The target is a DUF4274 domain-containing protein from Portibacter.

Target sequence: MINDIIDAISDNEEEYEKRMLEFSEAQPFLLSFLLSEGFQVLDEQEKSLLFYLAMIIYFSITQEHEEPDTIELIDIQRTDEENWTLVDAKKFKTLKEIADYFFEDYEQEDLLAFVEDALGEDEEYEVSKIGRNVIFVSMKSFIDVLHVSIPTIEG

Starting binder sequence: SELEEELEELKKELKDAIFELLSYGKEIITGKAGEIDKEELKEAVDRLEKTSKKYNKVREEAASQ

Structure prediction before any mutation:
Amino acid sequence: MINDIIDAISDNEEEYEKRMLEFSEAQPFLLSFLLSEGFQVLDEQEKSLLFYLAMIIYFSITQEHEEPDTIELIDIQRTDEENWTLVDAKKFKTLKEIADYFFEDYEQEDLLAFVEDALGEDEEYEVSKIGRNVIFVSMKSFIDVLHVSIPTIEG
Amino acid sequence: SELEEELEELKKELKDAIFELLSYGKEIITGKAGEIDKEELKEAVDRLEKTSKKYNKVREEAASQ
Repeated sequence: MINDIIDAISDNEEEYEKRMLEFSEAQPFLLSFLLSEGFQVLDEQEKSLLFYLAMIIYFSITQEHEEPDTIELIDIQRTDEENWTLVDAKKFKTLKEIADYFFEDYEQEDLLAFVEDALGEDEEYEVSKIGRNVIFVSMKSFIDVLHVSIPTIEG
Repeated sequence: SELEEELEELKKELKDAIFELLSYGKEIITGKAGEIDKEELKEAVDRLEKTSKKYNKVREEAASQ
């Protein structure tokens, strides 16, 4: 469960530090994606949120399933381009429009809902309109490529 | 080799930088964004970006040997 991962990181820092190293070794191209030029429109708080969401997603999936082989950069880029092409073709402008579209028949609904909830309005911090869309679409792409790459989910 | 030693050091630095940034992300999602020191956060992001660039550069050099 996602909440279990959130609590586990705080309670087991040494274990999750080891898992961070394993992630960086196993998935160098996912890491490069998260640091890519497309995210330079995000401010520092938005970047920290992006990384937090990505790590929770990765650990949630790899806790319940076998770790995927190294995901190639071209596969991440293609997946992300496809998702942005859909958003652009539909001319969606708000997170609600994008989310309503992407939630239709989505196999990893709980993870995508977690991302949407994290981007909800908060009195202490407001993610920008652009940041909200960028984080949501990119995290959807991150989930997509992980989901397809795990052998036990896709036969 | 010296490249392999440098890569190992950079892996550790990268891990630490990612974990530090995660703590800020957790504060944001739990409604504690107002407690974040913006300058410390900026330094954490800068550290992650710089370390990642170095790591990728050294990794590519090691792979081409």

Nothing here comes from a binding experiment: structures and outcomes alike are predictions.

Should L21E/L41K be made, recognition of the target is predicted to deteriorate sharply. Binder Leu21 lies against target Ser48 and Phe51, and binder Leu41 against target Glu44 and Gln45. With both leucines replaced, no reliable pose emerges. Burying a carboxylate beside an aromatic ring is a plausible cost, though either change could be responsible.

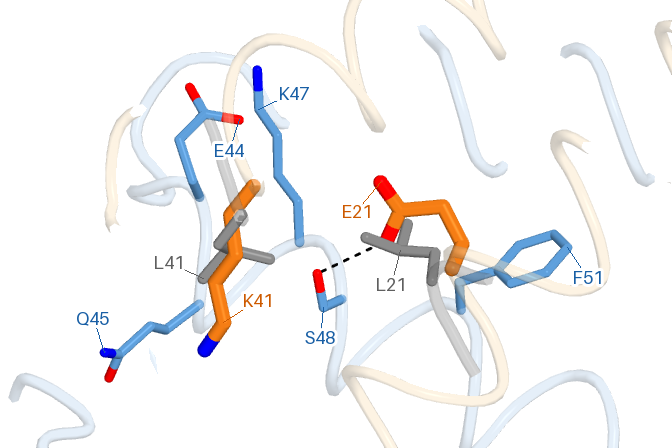
L21E/L41K near target Glu44, Gln45, Ser48 and Phe51, with old side chains gray, new ones orange and target residues blue. Only one of the repeated predictions is pictured each time, with dashes for its possible hydrogen bonds; the text follows the consensus of the predictions, so the two can differ.

The predicted effect of Y24R/A33K is that binding gets much weaker. Binder Tyr24 only grazes target Ser48, while Ala33, in the loop between the binder's helices, rests on target Tyr125. The candidate cannot be placed with confidence, and these modest contacts do not explain why.

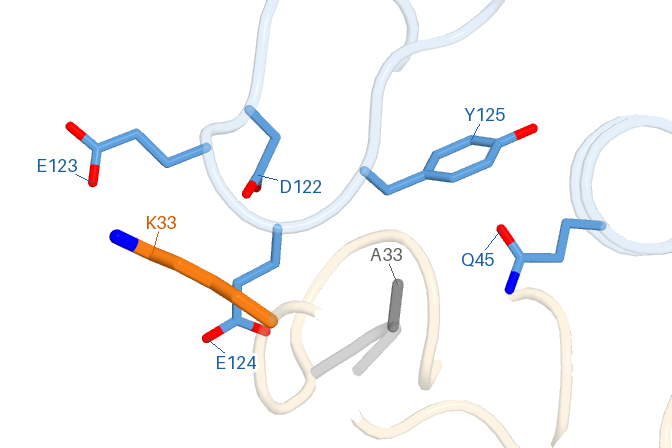
A33K, laid onto the earlier pose, near target Gln45, Glu124 and Tyr125.

With L22M installed, the binder is expected to prove far superior. Leu22, on its first helix, contacts target Met20, Tyr52 and Met55; methionine keeps Tyr52 and Met55 but lets go of Met20. The gain may reflect a flexible, unbranched chain fitting this hydrophobic patch better. This candidate becomes the running best.

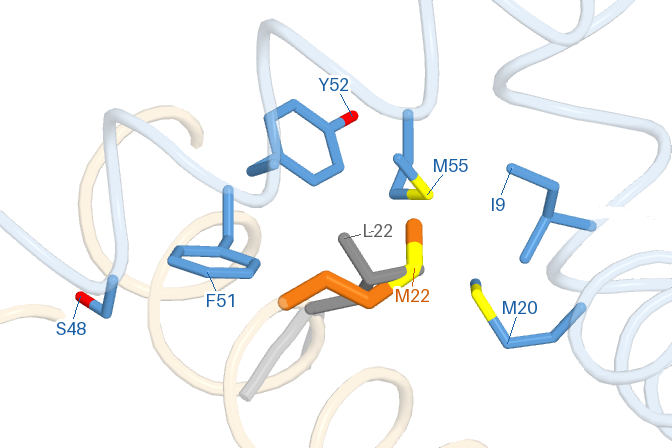
L22M among target Met20, Tyr52 and Met55.

Should G34N/E49W be made, predicted recognition deteriorates greatly. The backbone of binder loop residue Gly34 hydrogen-bonds to target Glu124, a link asparagine loses. On the second helix, Trp49 trades the salt bridge with target Lys47 for packing on Leu35, Lys47 and Phe51 and a hydrogen bond to the Leu35 backbone. The added surface apparently cannot repay the lost polar links or loop flexibility.

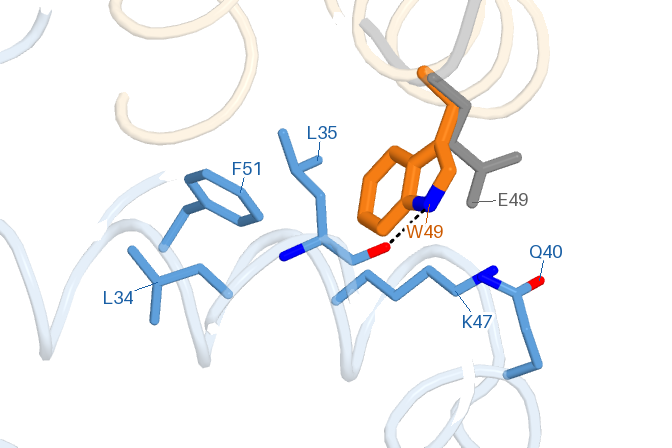
E49W beside target Leu35, Lys47 and Phe51.

The likely effect of L21P/L48E is that predicted binding gets far weaker. These binder leucines approach target Phe51 from different helices, with Leu48 also reaching target Leu35. The candidate has no dependable pose. Proline may disrupt the first helix, and glutamate would bring charge into a nonpolar patch.

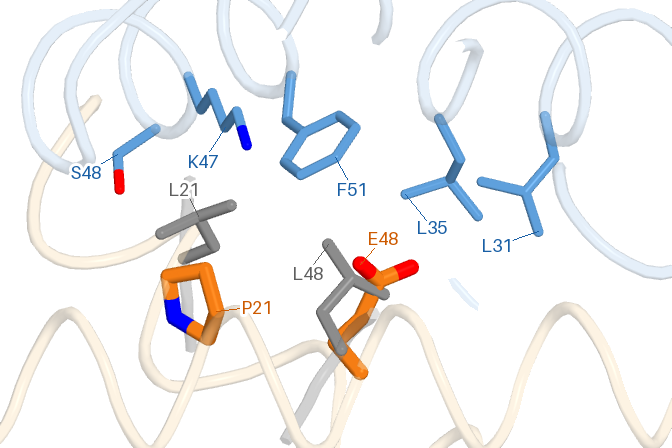
L21P/L48E near target Leu35, Ser48 and Phe51.

With K26R installed, the design is predicted to be a roughly equivalent binder. Like lysine, binder Arg26 hydrogen-bonds to target Ser10 and lies along Tyr52, so either long, basic side chain seems able to do this job. The change is not carried forward from this candidate.

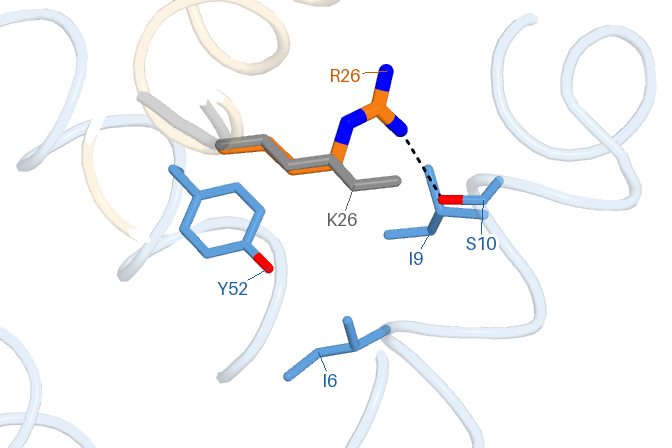
K26R beside target Ser10 and Tyr52.

Should K11A/K26R be made, recognition is expected to improve greatly. Binder Ala11 still touches target Glu25, as lysine does, and Arg26 holds Ser10 and Tyr52. Binder Ile18 gains target Phe23, Ile29 exchanges Phe114 for Leu49, and Asn56 hydrogen-bonds to Ser32. Since K26R alone makes little difference, K11A probably matters, alone or in combination, perhaps by letting the helix settle closer. Both changes join L22M in the running best.

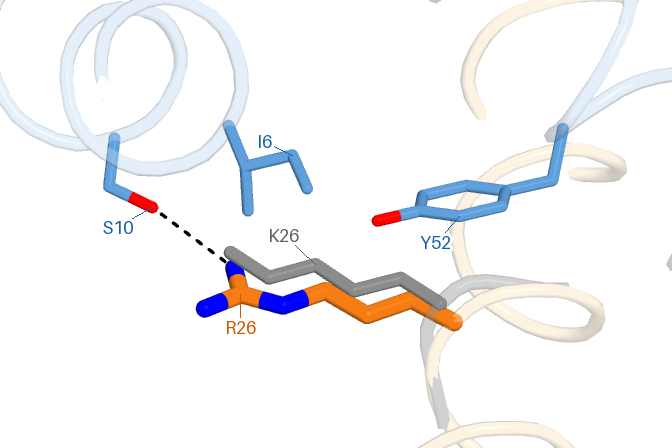
K26R with target Ile6, Ser10 and Tyr52.

The expected effect of K12E/D16E is that binding gets weaker. Binder position 12 only brushes target Leu21, and position 16 has no lasting contact, before or after. Elsewhere, binder Ala11 and Ile18 lose target Glu25 and Phe23, while Arg26 gains a salt bridge to Glu13. Any cost seems indirect, possibly from extra negative charge near an acidic target.

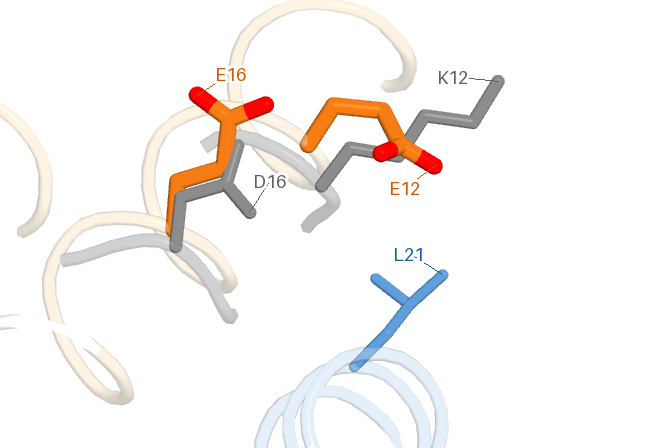
K12E/D16E near target Leu21.

With R26V/I28L installed, the design is modelled as a far inferior binder, without a trustworthy pose. Valine cannot make binder Arg26's hydrogen bond to target Ser10, and leucine reshapes the side chain that sits on target Gln45 and Tyr125. Their separate costs are unknown.

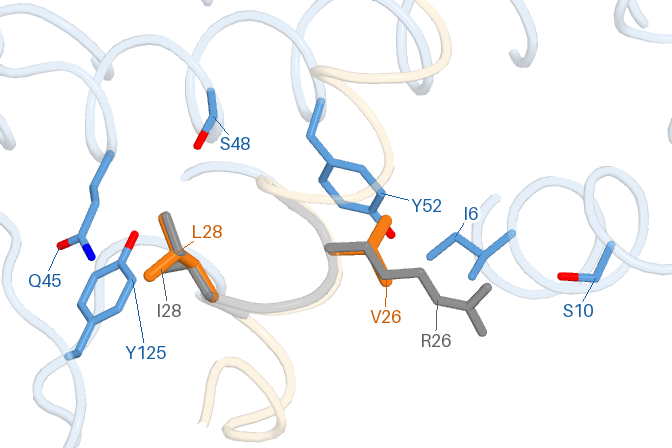
R26V/I28L, laid onto the earlier pose, near target Ser10, Gln45, Tyr52 and Tyr125.

Should K12E be made alone, predicted recognition continues essentially unaltered, and the running best stands. Binder Glu12 rests on target Leu21, which lysine only skims. Charge reversal is tolerated at this edge, so the earlier loss points to D16E or to the pairing.

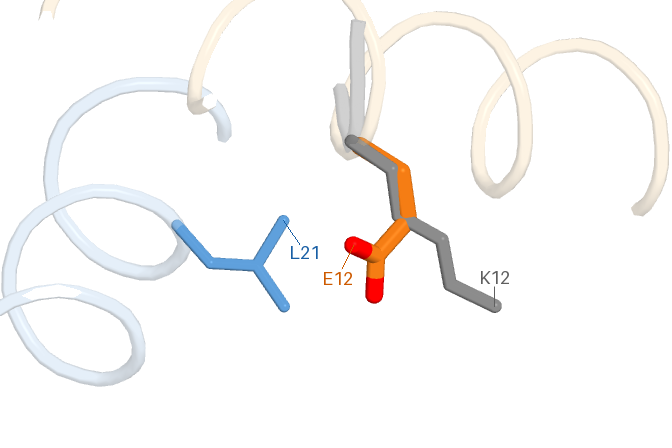
K12E next to target Leu21.

The computed effect of G25H is that binding gets much weaker. Binder Gly25 lies just within reach of target Ser48, Leu49 and Tyr52, and histidine there leaves no credible pose. Glycine's faint contacts probably mark a spot where the helices pass too closely to admit a ring.

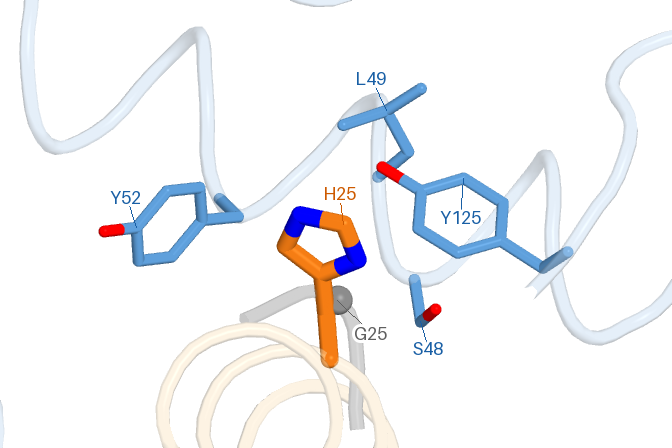
G25H facing target Ser48, Leu49 and Tyr52.

With K15R/Y24V installed, the binder is expected to prove greatly inferior. Binder Arg15 keeps target Met20 and Leu21 but loses lysine's salt bridge to Glu17, and binder Phe19 also leaves Glu17. Val24 sits against target Ser48, which tyrosine only grazes. The missing ion pair may be the cost, or valine's poorer fit to a helix.

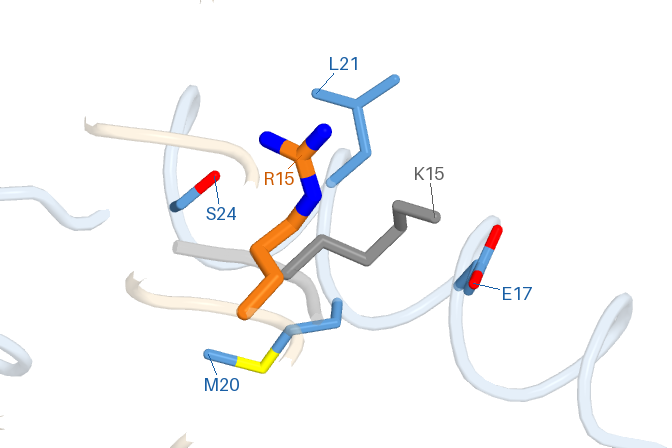
K15R near target Glu17, Met20 and Leu21.

Should L21R/R26Q be made, recognition is predicted to deteriorate severely. Binder Gln26 preserves the contacts with target Ser10 and Tyr52. Arg21 retains leucine's partners, target Ser48 and Phe51, and adds hydrogen bonds to Ser48 and the Lys47 backbone. These may not compensate for burying a charge beside Lys47, although losing the charge at position 26 could also contribute.

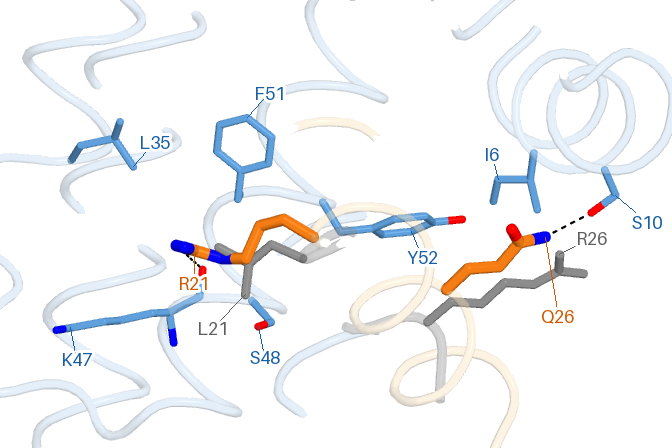
L21R/R26Q with target Ser10, Lys47, Ser48, Phe51 and Tyr52.

The modelled effect of I29M/L48P is that binding gets far weaker. Binder Ile29 nestles against target Leu49, Tyr52 and Ala118, and Leu48 covers Leu35 and Phe51. No convincing pose remains. Proline within the second helix is the natural suspect, but methionine is not tested separately.

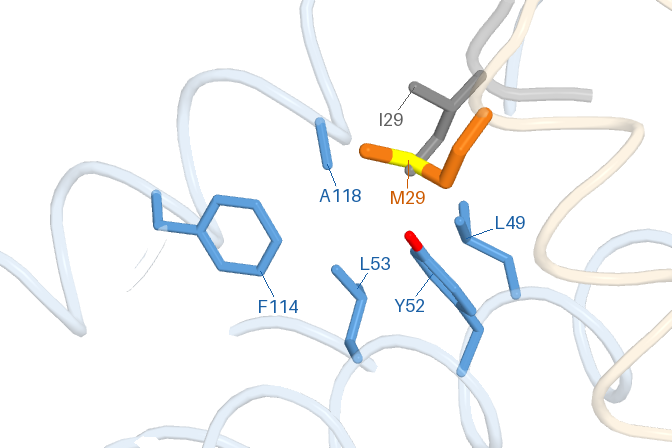
I29M near target Leu49, Tyr52 and Ala118.

With A33P/R59H installed, the design is predicted to be a much poorer binder. Binder Pro33 skims target Gln45 and Glu124 just as alanine does, but the shorter His59 loses Arg59's contact with target Pro28, and binder Ile29 slips off Ala118. A stiffened loop or the lost reach could each contribute.

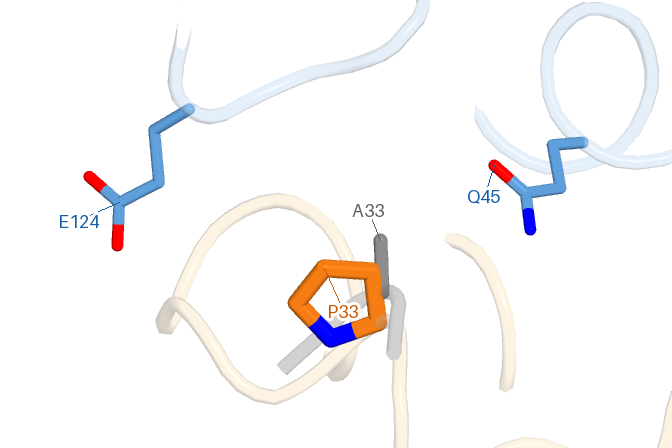
A33P near target Gln45 and Glu124.

Should R26L be made, computed recognition deteriorates. The binder adopts a different pose, in which Leu26 meets target Glu17, Met20 and Leu21 instead of Ser10 and Tyr52. Leucine cannot supply the hydrogen bond to Ser10, which suggests that this bond helps set the binder's position.

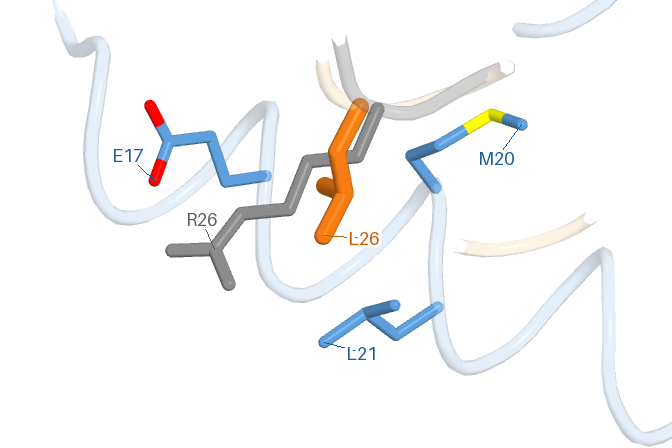
R26L near target Glu17, Met20 and Leu21, with the old binder laid onto the new pose.

The predicted effect of A11V/I29L is that binding gets weaker. Binder Leu29 keeps isoleucine's partners, target Leu49, Tyr52 and Ala118, while Val11 shifts from target Glu25 to Ser24. Binder Leu14 and Ile18 lose target Leu31 and Met20 and gain Leu35 and Phe51. Either altered shape may nudge the first helix out of its best fit.

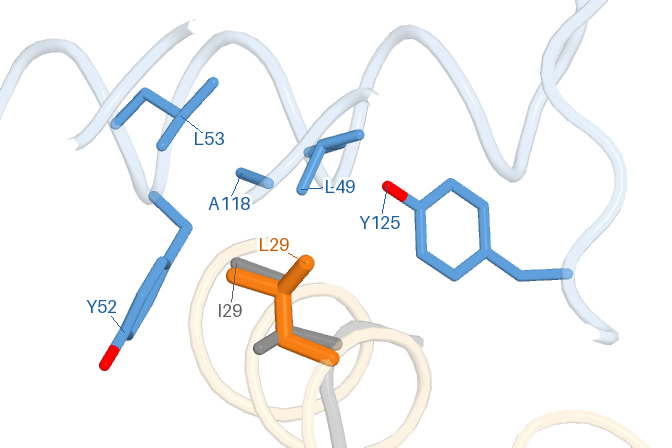
I29L among target Leu49, Tyr52 and Ala118.

With F19I/L41R installed, the binder is expected to prove far inferior, and its placement becomes uncertain. Binder Phe19 spreads across target Tyr16, Glu17 and Met20, a surface isoleucine probably covers less well. Arginine replaces the leucine resting on target Glu44 and Gln45, and any attraction to Glu44 fails to rescue the pair.

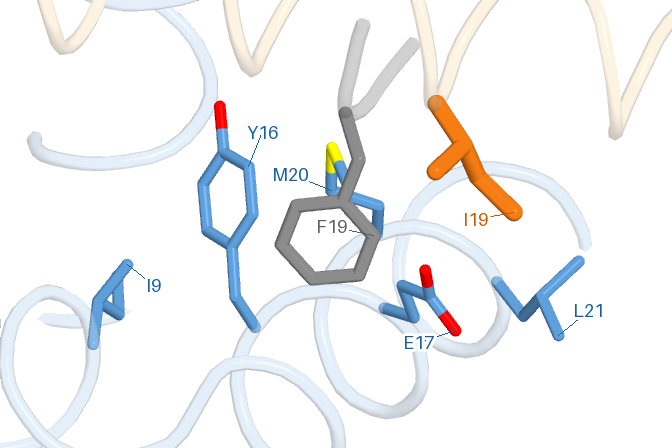
F19I near target Tyr16, Glu17 and Met20.

The best design overall carries K11A/L22M/K26R. It has a confidently modelled interface and is predicted to bind far better than the starting design.

Its sequence: SELEEELEELAKELKDAIFELMSYGREIITGKAGEIDKEELKEAVDRLEKTSKKYNKVREEAASQ

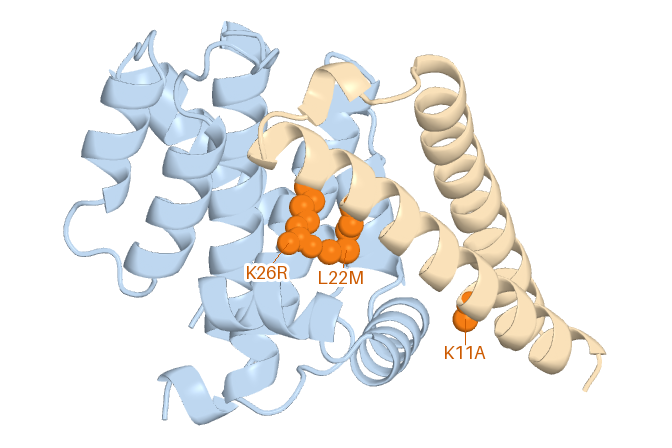
The final complex, with the target pale blue, the binder pale orange and the changed side chains as orange spheres.

The predictions favor a hydrophobic face on the binder's first helix: Leu14 and Ile18 on target Leu31, Phe19 on Tyr16 and Met20, Leu21 on Phe51, Met22 on Tyr52 and Met55, Ile28 on Tyr125, and Ile29 on Leu49 and Ala118. From the second helix, Leu48 covers target Leu35 and Phe51, and Leu41 meets Glu44 and Gln45. Among these, only methionine at 22 is shown to help by a single change.

They also favor small binder residues at 11 and 25, and a long hydrogen-bond donor at 26, arginine or lysine, reaching target Ser10. The binder's polar links from Lys15 to target Glu17, Glu49 to Lys47 and the Gly34 backbone to Glu124 look worth keeping, as does Arg59 on Pro28, though that evidence comes from paired changes. Binder position 12 accepts either charge.

The modelled outcomes argue against bulk at binder position 25 and a nonpolar residue at 26. Less certainly, since these changes come only in pairs, they argue against charges at 21, 41 or 48, proline in the helices, and alterations to the loop at 33 and 34. Added contacts or hydrogen bonds alone do not signal better predicted binding.